The target was a globin from a Rhodospirillaceae bacterium.

Target sequence: MSTDLDFEAVAEAFYAALFREAPDVERLFRDETNKTVMFVNALESISGLERGDPHFADFMAMLGQRHRDIGITQQHLKAGWTAFNEALDVGGGNLTLPRRQFYRDAFKKLVAAMNYDPDDLH

Starting minibinder sequence: PDLASLFFELLQVINYAMEVRVKTRGEDNSELYKKMVEVFRAIDRVKASGLDEEDVKELERLMDELRELVDRIEREYRERQ

This is the structural model for those sequences.
């Protein structure tokens, strides 16, 4: 796991922005949900895709289907993209421009692996 | 149990699995991913069958197996530290 990102601060900022941009998404989270762990797990999922493990690719596709089953739409992913970029600005601290782009590219890879459209985020 | 309760239980088990995956840096996770796919397929069957009793039991069994696998992975990682 990279140490150049304060994951707790970024996750906090991400969910605050996400729930502001897409309030209907907030109802999908229960009190016992550890949002920081979910956020960190999302970022770590990129390494599994890069290793080319076919079971991981299957898992990501099925996780994407679970999101669609509970009502997560492409429009929600647009809100997520906005929230993620804001979170990097607030909680990312001293990220270099290449490292910020690395994380933005990582988000797009997750979107693609979950069978949403990584080119329709803006 | 109803479908919503099963989904929440599944989400809890998956979140736990992903927490352990982060902690262990994904070193030996093909078995974990395979088990998670089996759980996802099982809940798809529960949805398709309208909560057929045998499908629900199989889903619950697989979720227990996933929880046990995750417990084992975390324990073995701690013992190596």
């Amino acid at each position: 796991m990279s140490t150049d990102l304060d994951f707790e601060a970024v996750a906090e900022a991400f969910y605050a922005a996400l729930f502001r941009e897409a309030p209907d998404v907030e109802r999908l989270f229960r009190d016992e949900t550890n949002k920081t762990v979910m956020f960190v797990n999302a970022l770590e999922s990129i390494s599994g895709l890069e290793r080319g493990d076919p079971h991981f690719a299957d898992f990501m596709a099925m996780l994407g289907q679970r999101h669609r089953d509970i009502g997560i739409t492409q429009q929600h992913l647009k809100a997520g993209w906005t929230a993620f970029n804001e979170a990097l600005d607030v909680g990312g601290g001293n990220l270099t421009l290449p490292r910020r782009q690395f994380y933005r590219d990582a988000f797009k890879k997750l979107v693609a692996a979950m069978n949403y459209d990584p080119d329709d985020l803006h | 149990p109803d479908l919503a309760s099963l989904f929440f239980e599944l989400l809890q088990v998956i979140n736990y699995a992903m927490e352990v995956r982060v902690k262990t840096r994904g070193e030996d996770n093909s078995e974990l991913y395979k088990k998670m796919v089996e759980v996802f397929r099982a809940i798809d069957r529960v949805k398709a069958s309208g909560l057929d009793e045998e499908d629900v039991k199989e889903l619950e069994r697989l979720m227990d197996e996933l929880r046990e696998l995750v417990d084992r992975i975390e324990r073995e990682y701690r013992e190596r530290q």

All structures and effects described here came from computational prediction and may not reflect real binding.

With Arg25Asp and Phe40Pro, the binder was predicted to bind less readily than the starting design, which remained the reference. Binder Phe40, in helix 2, had rested against target Phe59, Met62, Leu63 and Arg66, whereas loop residue Arg25 only grazed target Met1. The mutant could not be placed reliably. Proline may have both distorted the helix and removed a broad hydrophobic contact.

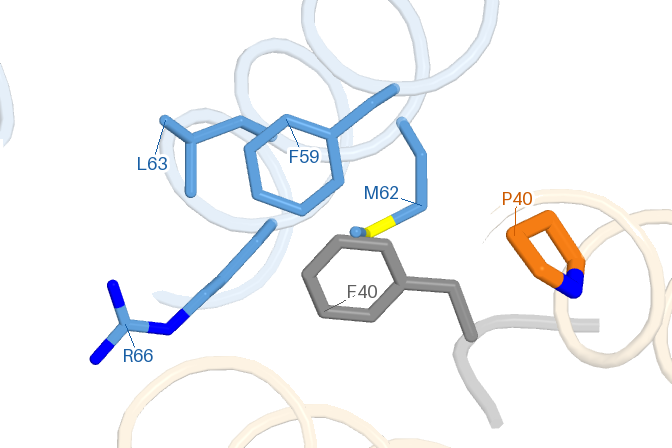
Binder Phe40Pro near target Phe59, Met62, Leu63 and Arg66, with the old side chain gray, the new one orange and target residues blue. Only one of the repeated predictions is pictured each time, with dashes for its possible hydrogen bonds; the text follows the consensus of the predictions, so the two can differ.

Introduced together into helix 1, Asn15Trp and Arg21Gln were a predicted setback for binding. Binder Asn15 had lain against target Met38, and Arg21 had hydrogen-bonded to the backbone of target Glu44. No dependable binding mode emerged. Tryptophan may have been too bulky, or glutamine too short to replace arginine.

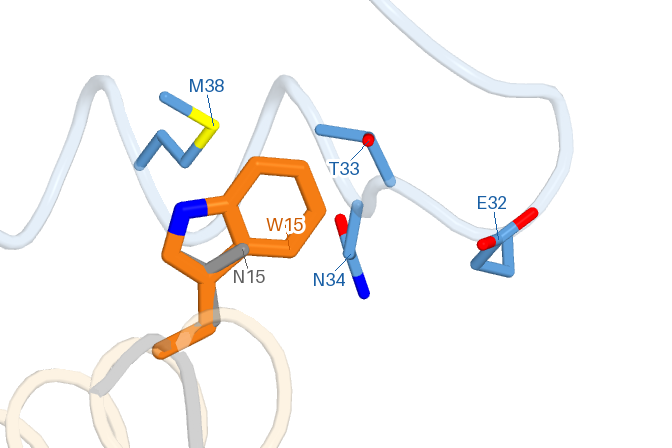
Asn15Trp, overlaid on the reference pose, near target Thr33, Asn34 and Met38.

Predicted binding strength for the Gly26Asn/Tyr33Phe mutant was level with the reference, which was retained. In helix 2, Phe33 kept the tyrosine's contacts with target His55 and Phe56 and added Phe59, suggesting that the ring mattered more than the hydroxyl. Binder Gly26 had brushed target Arg51 from the loop; asparagine found no lasting partner.

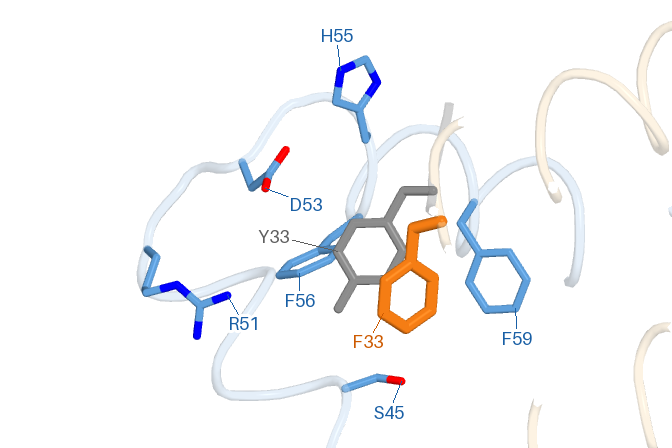
Tyr33Phe near target His55, Phe56 and Phe59.

The computed effect of Arg21Tyr and Arg41Phe on binding, judged against the reference, was a reduction. The binder's arginines had contacted target Glu44 and Met62, respectively, and the mutant's position was uncertain. Losing two positive charges may have been unfavorable near an acidic stretch of the target.

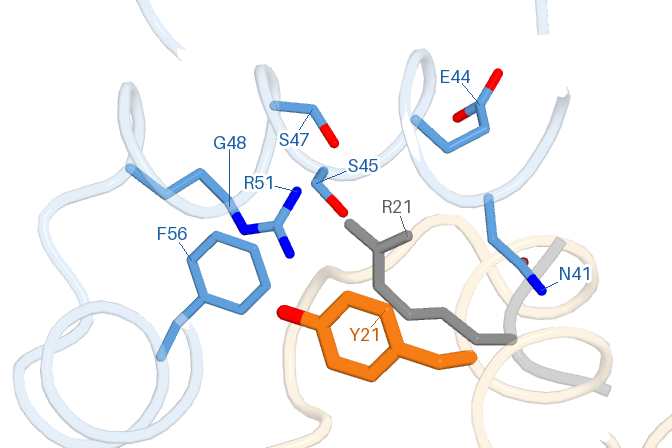
Arg21Tyr, overlaid on the reference pose, near target Asn41, Glu44 and Ser45.

With Ser30Gln and Arg41Asn, both in helix 2, affinity was expected to decrease. Binder Ser30 had hydrogen-bonded to target Asp53, and Arg41 had leaned on target Met62. The mutant lacked a reliable pose, but glutamine may have overshot the short hydrogen bond, while asparagine offered little nonpolar surface to the methionine.

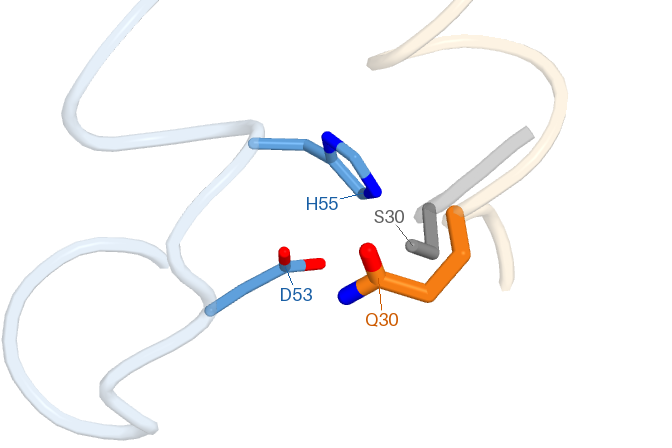
Ser30Gln, overlaid on the reference pose, near target Asp53 and His55.

The binder carrying Asn15Val and Met18Leu was a comparable predicted hit to the reference and was not adopted. Val15 gave up target Met38 and only skimmed target Val37. Leu18 stayed against target Asn41 but lost the methionine's backbone hydrogen bond to it and the contact with target Phe59. The contacts did not explain why these losses were tolerated.

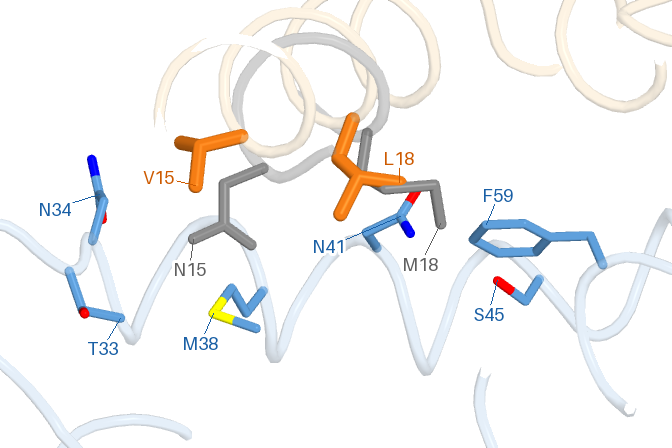
Met18Leu and Asn15Val near target Met38, Asn41 and Phe59.

Given Phe7Leu and Arg21Tyr, the binder was predicted to bind about as before, and the reference stood. The pose shifted: Leu7 in helix 1 met target Asp69 and Ile70, where phenylalanine had only grazed Arg66. Tyr21 left target Glu44 for Asp53, His55 and Phe59, hydrogen-bonding to the histidine. Tyrosine at 21 was thus tolerable with this partner mutation, in a different arrangement.

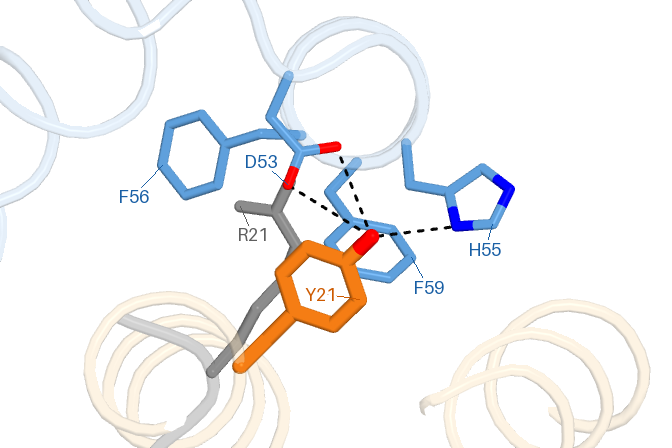
Arg21Tyr near target Asp53, His55 and Phe59, with the old binder overlaid on the new pose.

Introduced into helix 2, Tyr33Ile and Lys47Arg set back predicted binding. Binder Tyr33 had contacted target His55 and Phe56, and Lys47 had formed a salt bridge with target Asp69 while lying near Arg66. No trustworthy complex was obtained. Since arginine preserved the charge, loss of the aromatic ring seemed the likelier cause.

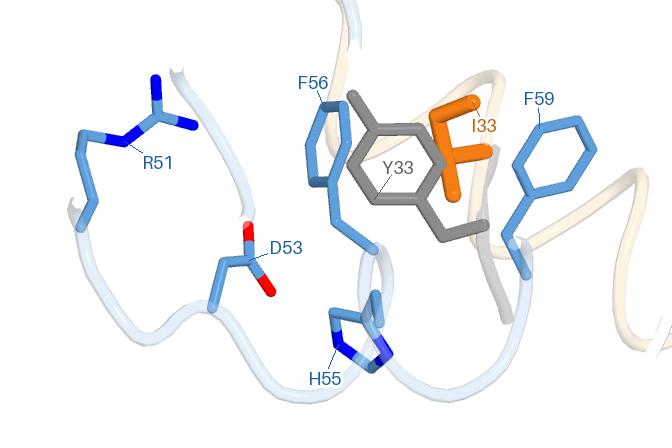
Tyr33Ile near target His55, Phe56 and Phe59.

Binding strength for the Arg21Gln/Ser30Pro mutant was computed to be lower than for the reference, and its placement was unresolved. The original side chains had hydrogen-bonded to the target's Glu44 backbone and Asp53, respectively. Proline could not donate such a bond, and glutamine lacked arginine's reach and charge.

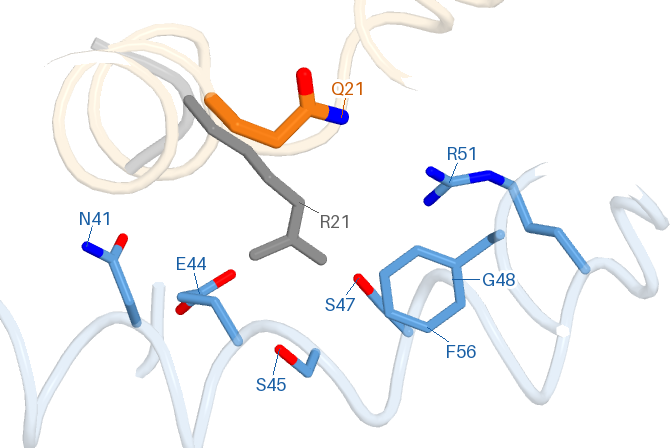
Arg21Gln, overlaid on the reference pose, near target Asn41, Glu44 and Ser45.

The predicted effect of Ser30Val and Asp44Glu was a reduction in binding. Valine removed the hydroxyl that had engaged target Asp53. Binder Asp44, in helix 2, had paired with target Arg66 close to Asp69, so a longer acid might have fitted poorly between those charges. Without a credible pose, neither explanation could be checked.

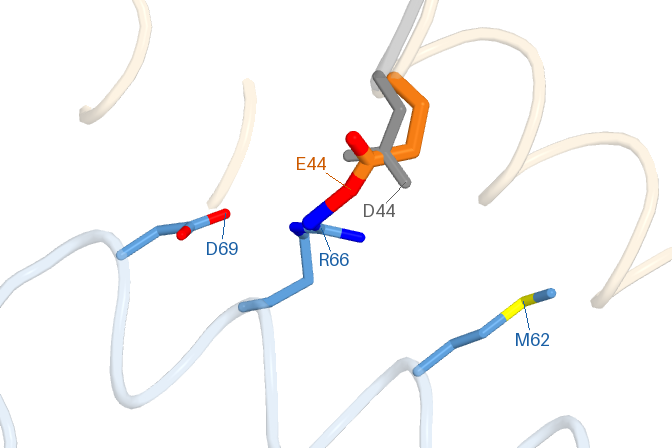
Asp44Glu near target Met62, Arg66 and Asp69.

With Arg21Gln and Asp44Pro, modelled affinity decreased, and no binding mode was well defined. Besides replacing the arginine that met target Glu44, this mutant removed the acid that paired with target Arg66 and put a proline inside helix 2. Any of these changes could have contributed.

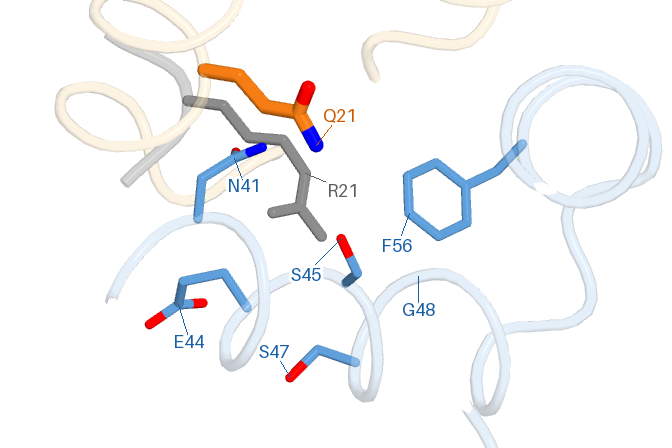
Arg21Gln near target Asn41, Glu44 and Ser45.

The binder with Gln12Asn and Tyr33Arg was a weaker predicted hit than the reference and could not be positioned with confidence. Gln12, in helix 1, had made only marginal contact with target Glu32. The cost more plausibly came from replacing the ring beside target His55 and Phe56 with a flexible, charged chain.

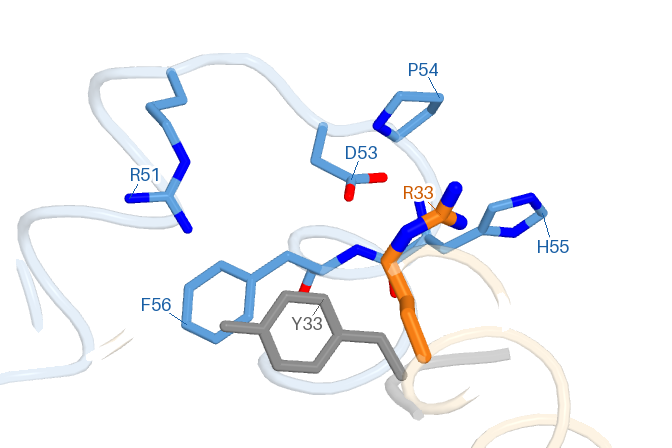
Tyr33Arg, overlaid on the reference pose, near target Asp53, His55 and Phe56.

Carrying Tyr33Arg and Phe40Leu, the binder was expected to bind less readily. Both aromatic contacts of helix 2 were altered, one with target His55 and Phe56, the other with the patch around target Phe59 and Met62. The pose was again indeterminate. Because Tyr33Arg had already appeared in a poorer mutant, little could be concluded about leucine at 40.

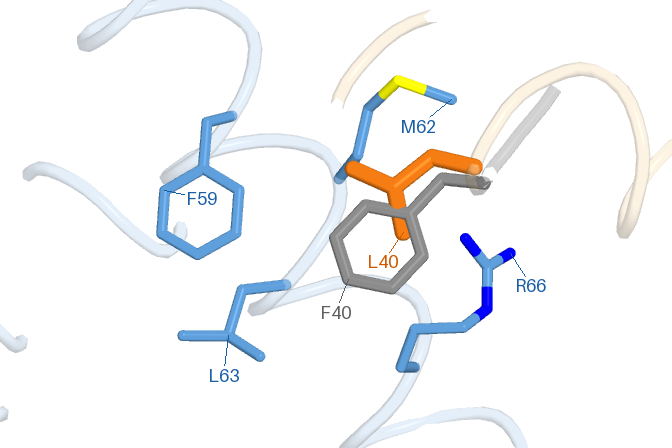
Phe40Leu, overlaid on the reference pose, near target Phe59, Met62, Leu63 and Arg66.

Introduced into this binder, Asn15Ile and Arg21His were a modelled setback for binding, with no settled pose. Asn15 had touched target Met38, but the similarly branched valine had been tolerated there. This pointed tentatively to histidine, which may have been too short to reach the backbone of target Glu44.

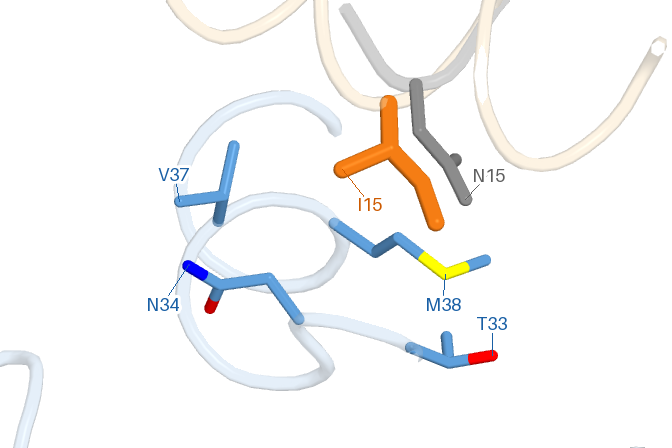
Asn15Ile near target Thr33, Asn34, Val37 and Met38.

Predicted binding strength for the Phe7Met/Val22Leu mutant was far higher than for the reference, and it became the new reference. In helix 1, Val22 had contacted target Met1, Val40, Asn41 and Glu44; Leu22 instead nestled against target Val37 and Val40. Binder Met18 gained target Met38, and Arg21 exchanged its bond to the target Glu44 backbone for a salt bridge with that residue and a hydrogen bond to Ser45.

Met7 lost the phenylalanine's glancing contact with target Arg66 and made no persistent one. A better hydrophobic fit of leucine, reseating helix 1, was therefore the more plausible explanation, although neither mutation was tested alone.

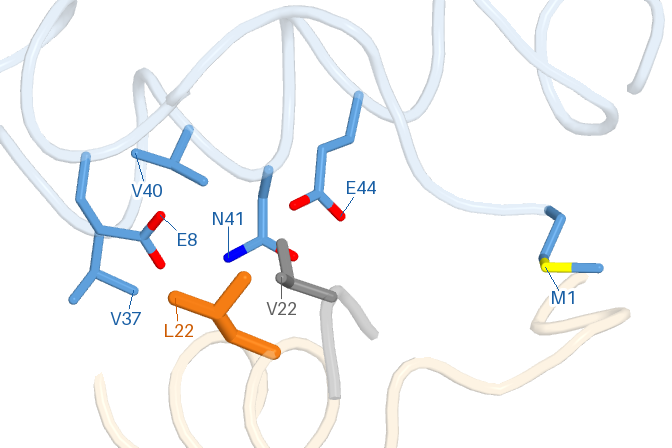
Val22Leu near target Val37, Val40, Asn41 and Glu44.

The computed effect of Glu27Leu and Ser30Glu, judged against the new reference, was a large reduction in binding. Loop residue Glu27 had brushed target Leu49 and Glu50, and leucine made no stable contact. Glu30 lost the serine's hydrogen bond to target Asp53, which it may have repelled, and merely skirted Pro54 and His55. The binder shifted, separating its Leu22 from target Val37 and breaking the salt bridges from its Arg25 to target Glu8 and Glu44.

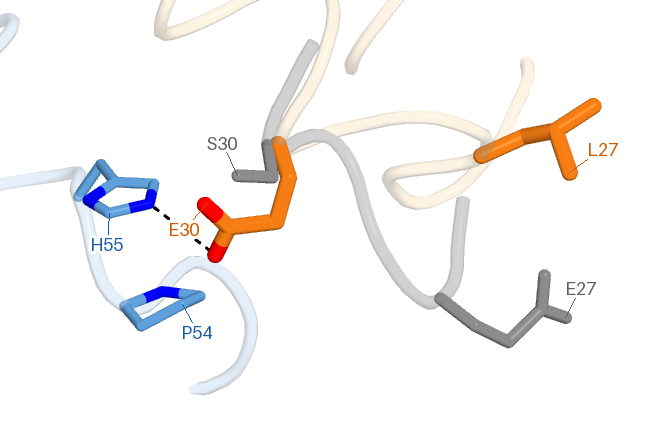
Ser30Glu and Glu27Leu near target Pro54 and His55, with the old binder overlaid on the new pose.

With Phe8Lys and Phe40Ile, predicted affinity increased, and both mutations were carried into the reference. Position 8, in helix 1, had no consistent target contact before or after. Ile40 kept target Phe59 and Met62 but no longer reached Arg66. Binder Val37 gained target Met62, and a like-charge approach between binder Asp28 and target Asp53 disappeared. The smaller side chain may have let helix 2 settle better, though lysine could also have helped by offsetting the binder's negative charge.

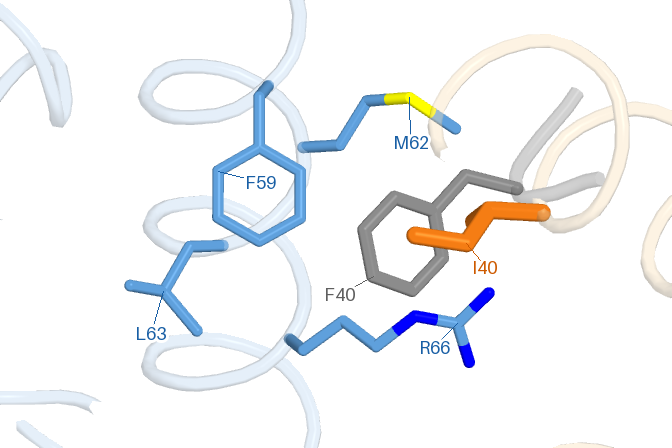
Phe40Ile near target Phe59, Met62, Leu63 and Arg66.

The binder with Glu19Phe and Arg21Lys was a much weaker predicted hit than the reference. In helix 1, Glu19 had lain against target Val37, whereas phenylalanine only grazed Val37 and Asn41. Lys21 retained hydrogen bonds to target Asn41 and Ser45 but lost arginine's salt bridges to Glu44 and Glu50. Binder Arg25 also lost its bridge to target Glu8. Positive charge alone apparently could not sustain this network, though Phe19 may have shared the blame.

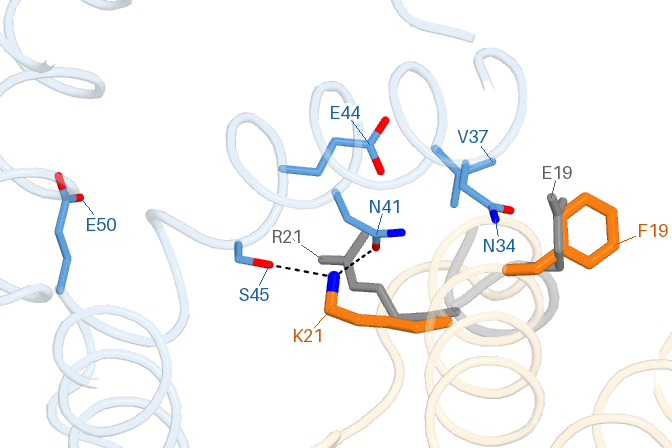
Arg21Lys and Glu19Phe near target Val37, Asn41, Glu44, Ser45 and Glu50.

Given Leu10Glu and Ile40Tyr, the binder was predicted to bind less readily, and the reference was kept. Position 10, in helix 1, had no regular target contact in either form. Tyr40 retained target Phe59 and Met62 and reached Arg66, but hydrogen bonds from binder Asn15 to target Asn34 and from binder Asn29 to target Glu50 were lost. The larger ring may have displaced the binder, or glutamate may have disturbed its own helical packing.

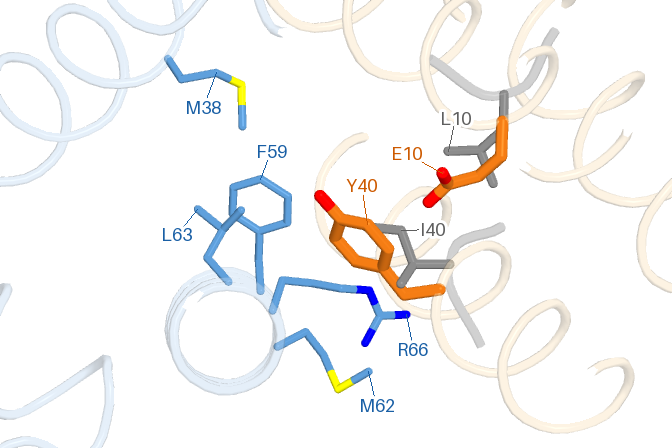
Ile40Tyr and Leu10Glu near target Phe59, Met62 and Arg66.

The best design combined Phe7Met, Phe8Lys, Val22Leu and Phe40Ile. Its interface was confidently modelled, and its predicted binding was far better than that of the starting design.

Final sequence: PDLASLMKELLQVINYAMEVRLKTRGEDNSELYKKMVEVIRAIDRVKASGLDEEDVKELERLMDELRELVDRIEREYRERQ

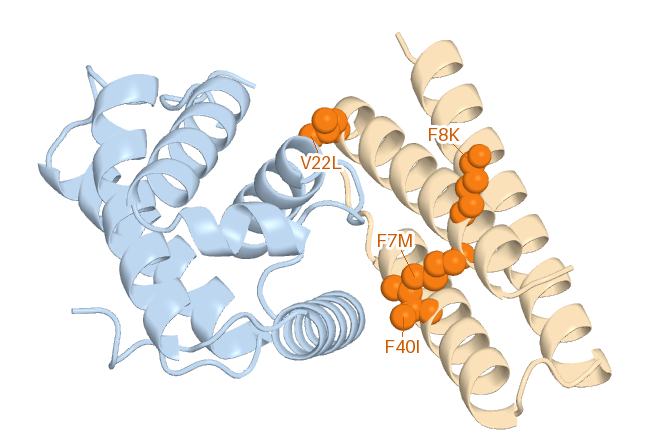
The final complex, with the target pale blue, the binder pale orange and side chains differing from the start as orange spheres.

Overall, the predictions favored two hydrophobic contacts flanking a polar network. On binder helix 1, Leu22 met target Val37 and Val40, and Met18 met target Met38 and Asn41. On helix 2, they favored an aromatic ring at 33 against target His55, Phe56 and Phe59, and compact nonpolar residues, Val37 and Ile40, against target Phe59 and Met62. Between these, binder Arg21 and Arg25 complemented target Glu44, with further salt bridges to Glu50 and Glu8, respectively. Binder Ser30 supplied a small hydrogen-bond donor for target Asp53, and Arg41 paired with target Asp58.

The predictions disfavored prolines in helix 2, isoleucine or arginine at 33, replacement of Ser30, notably by an acid, and shorter side chains at 21, even lysine. Reaching target Arg66 with a larger residue at 40 brought no evident benefit. Because every mutant carried two mutations, these single-position preferences remained inferences.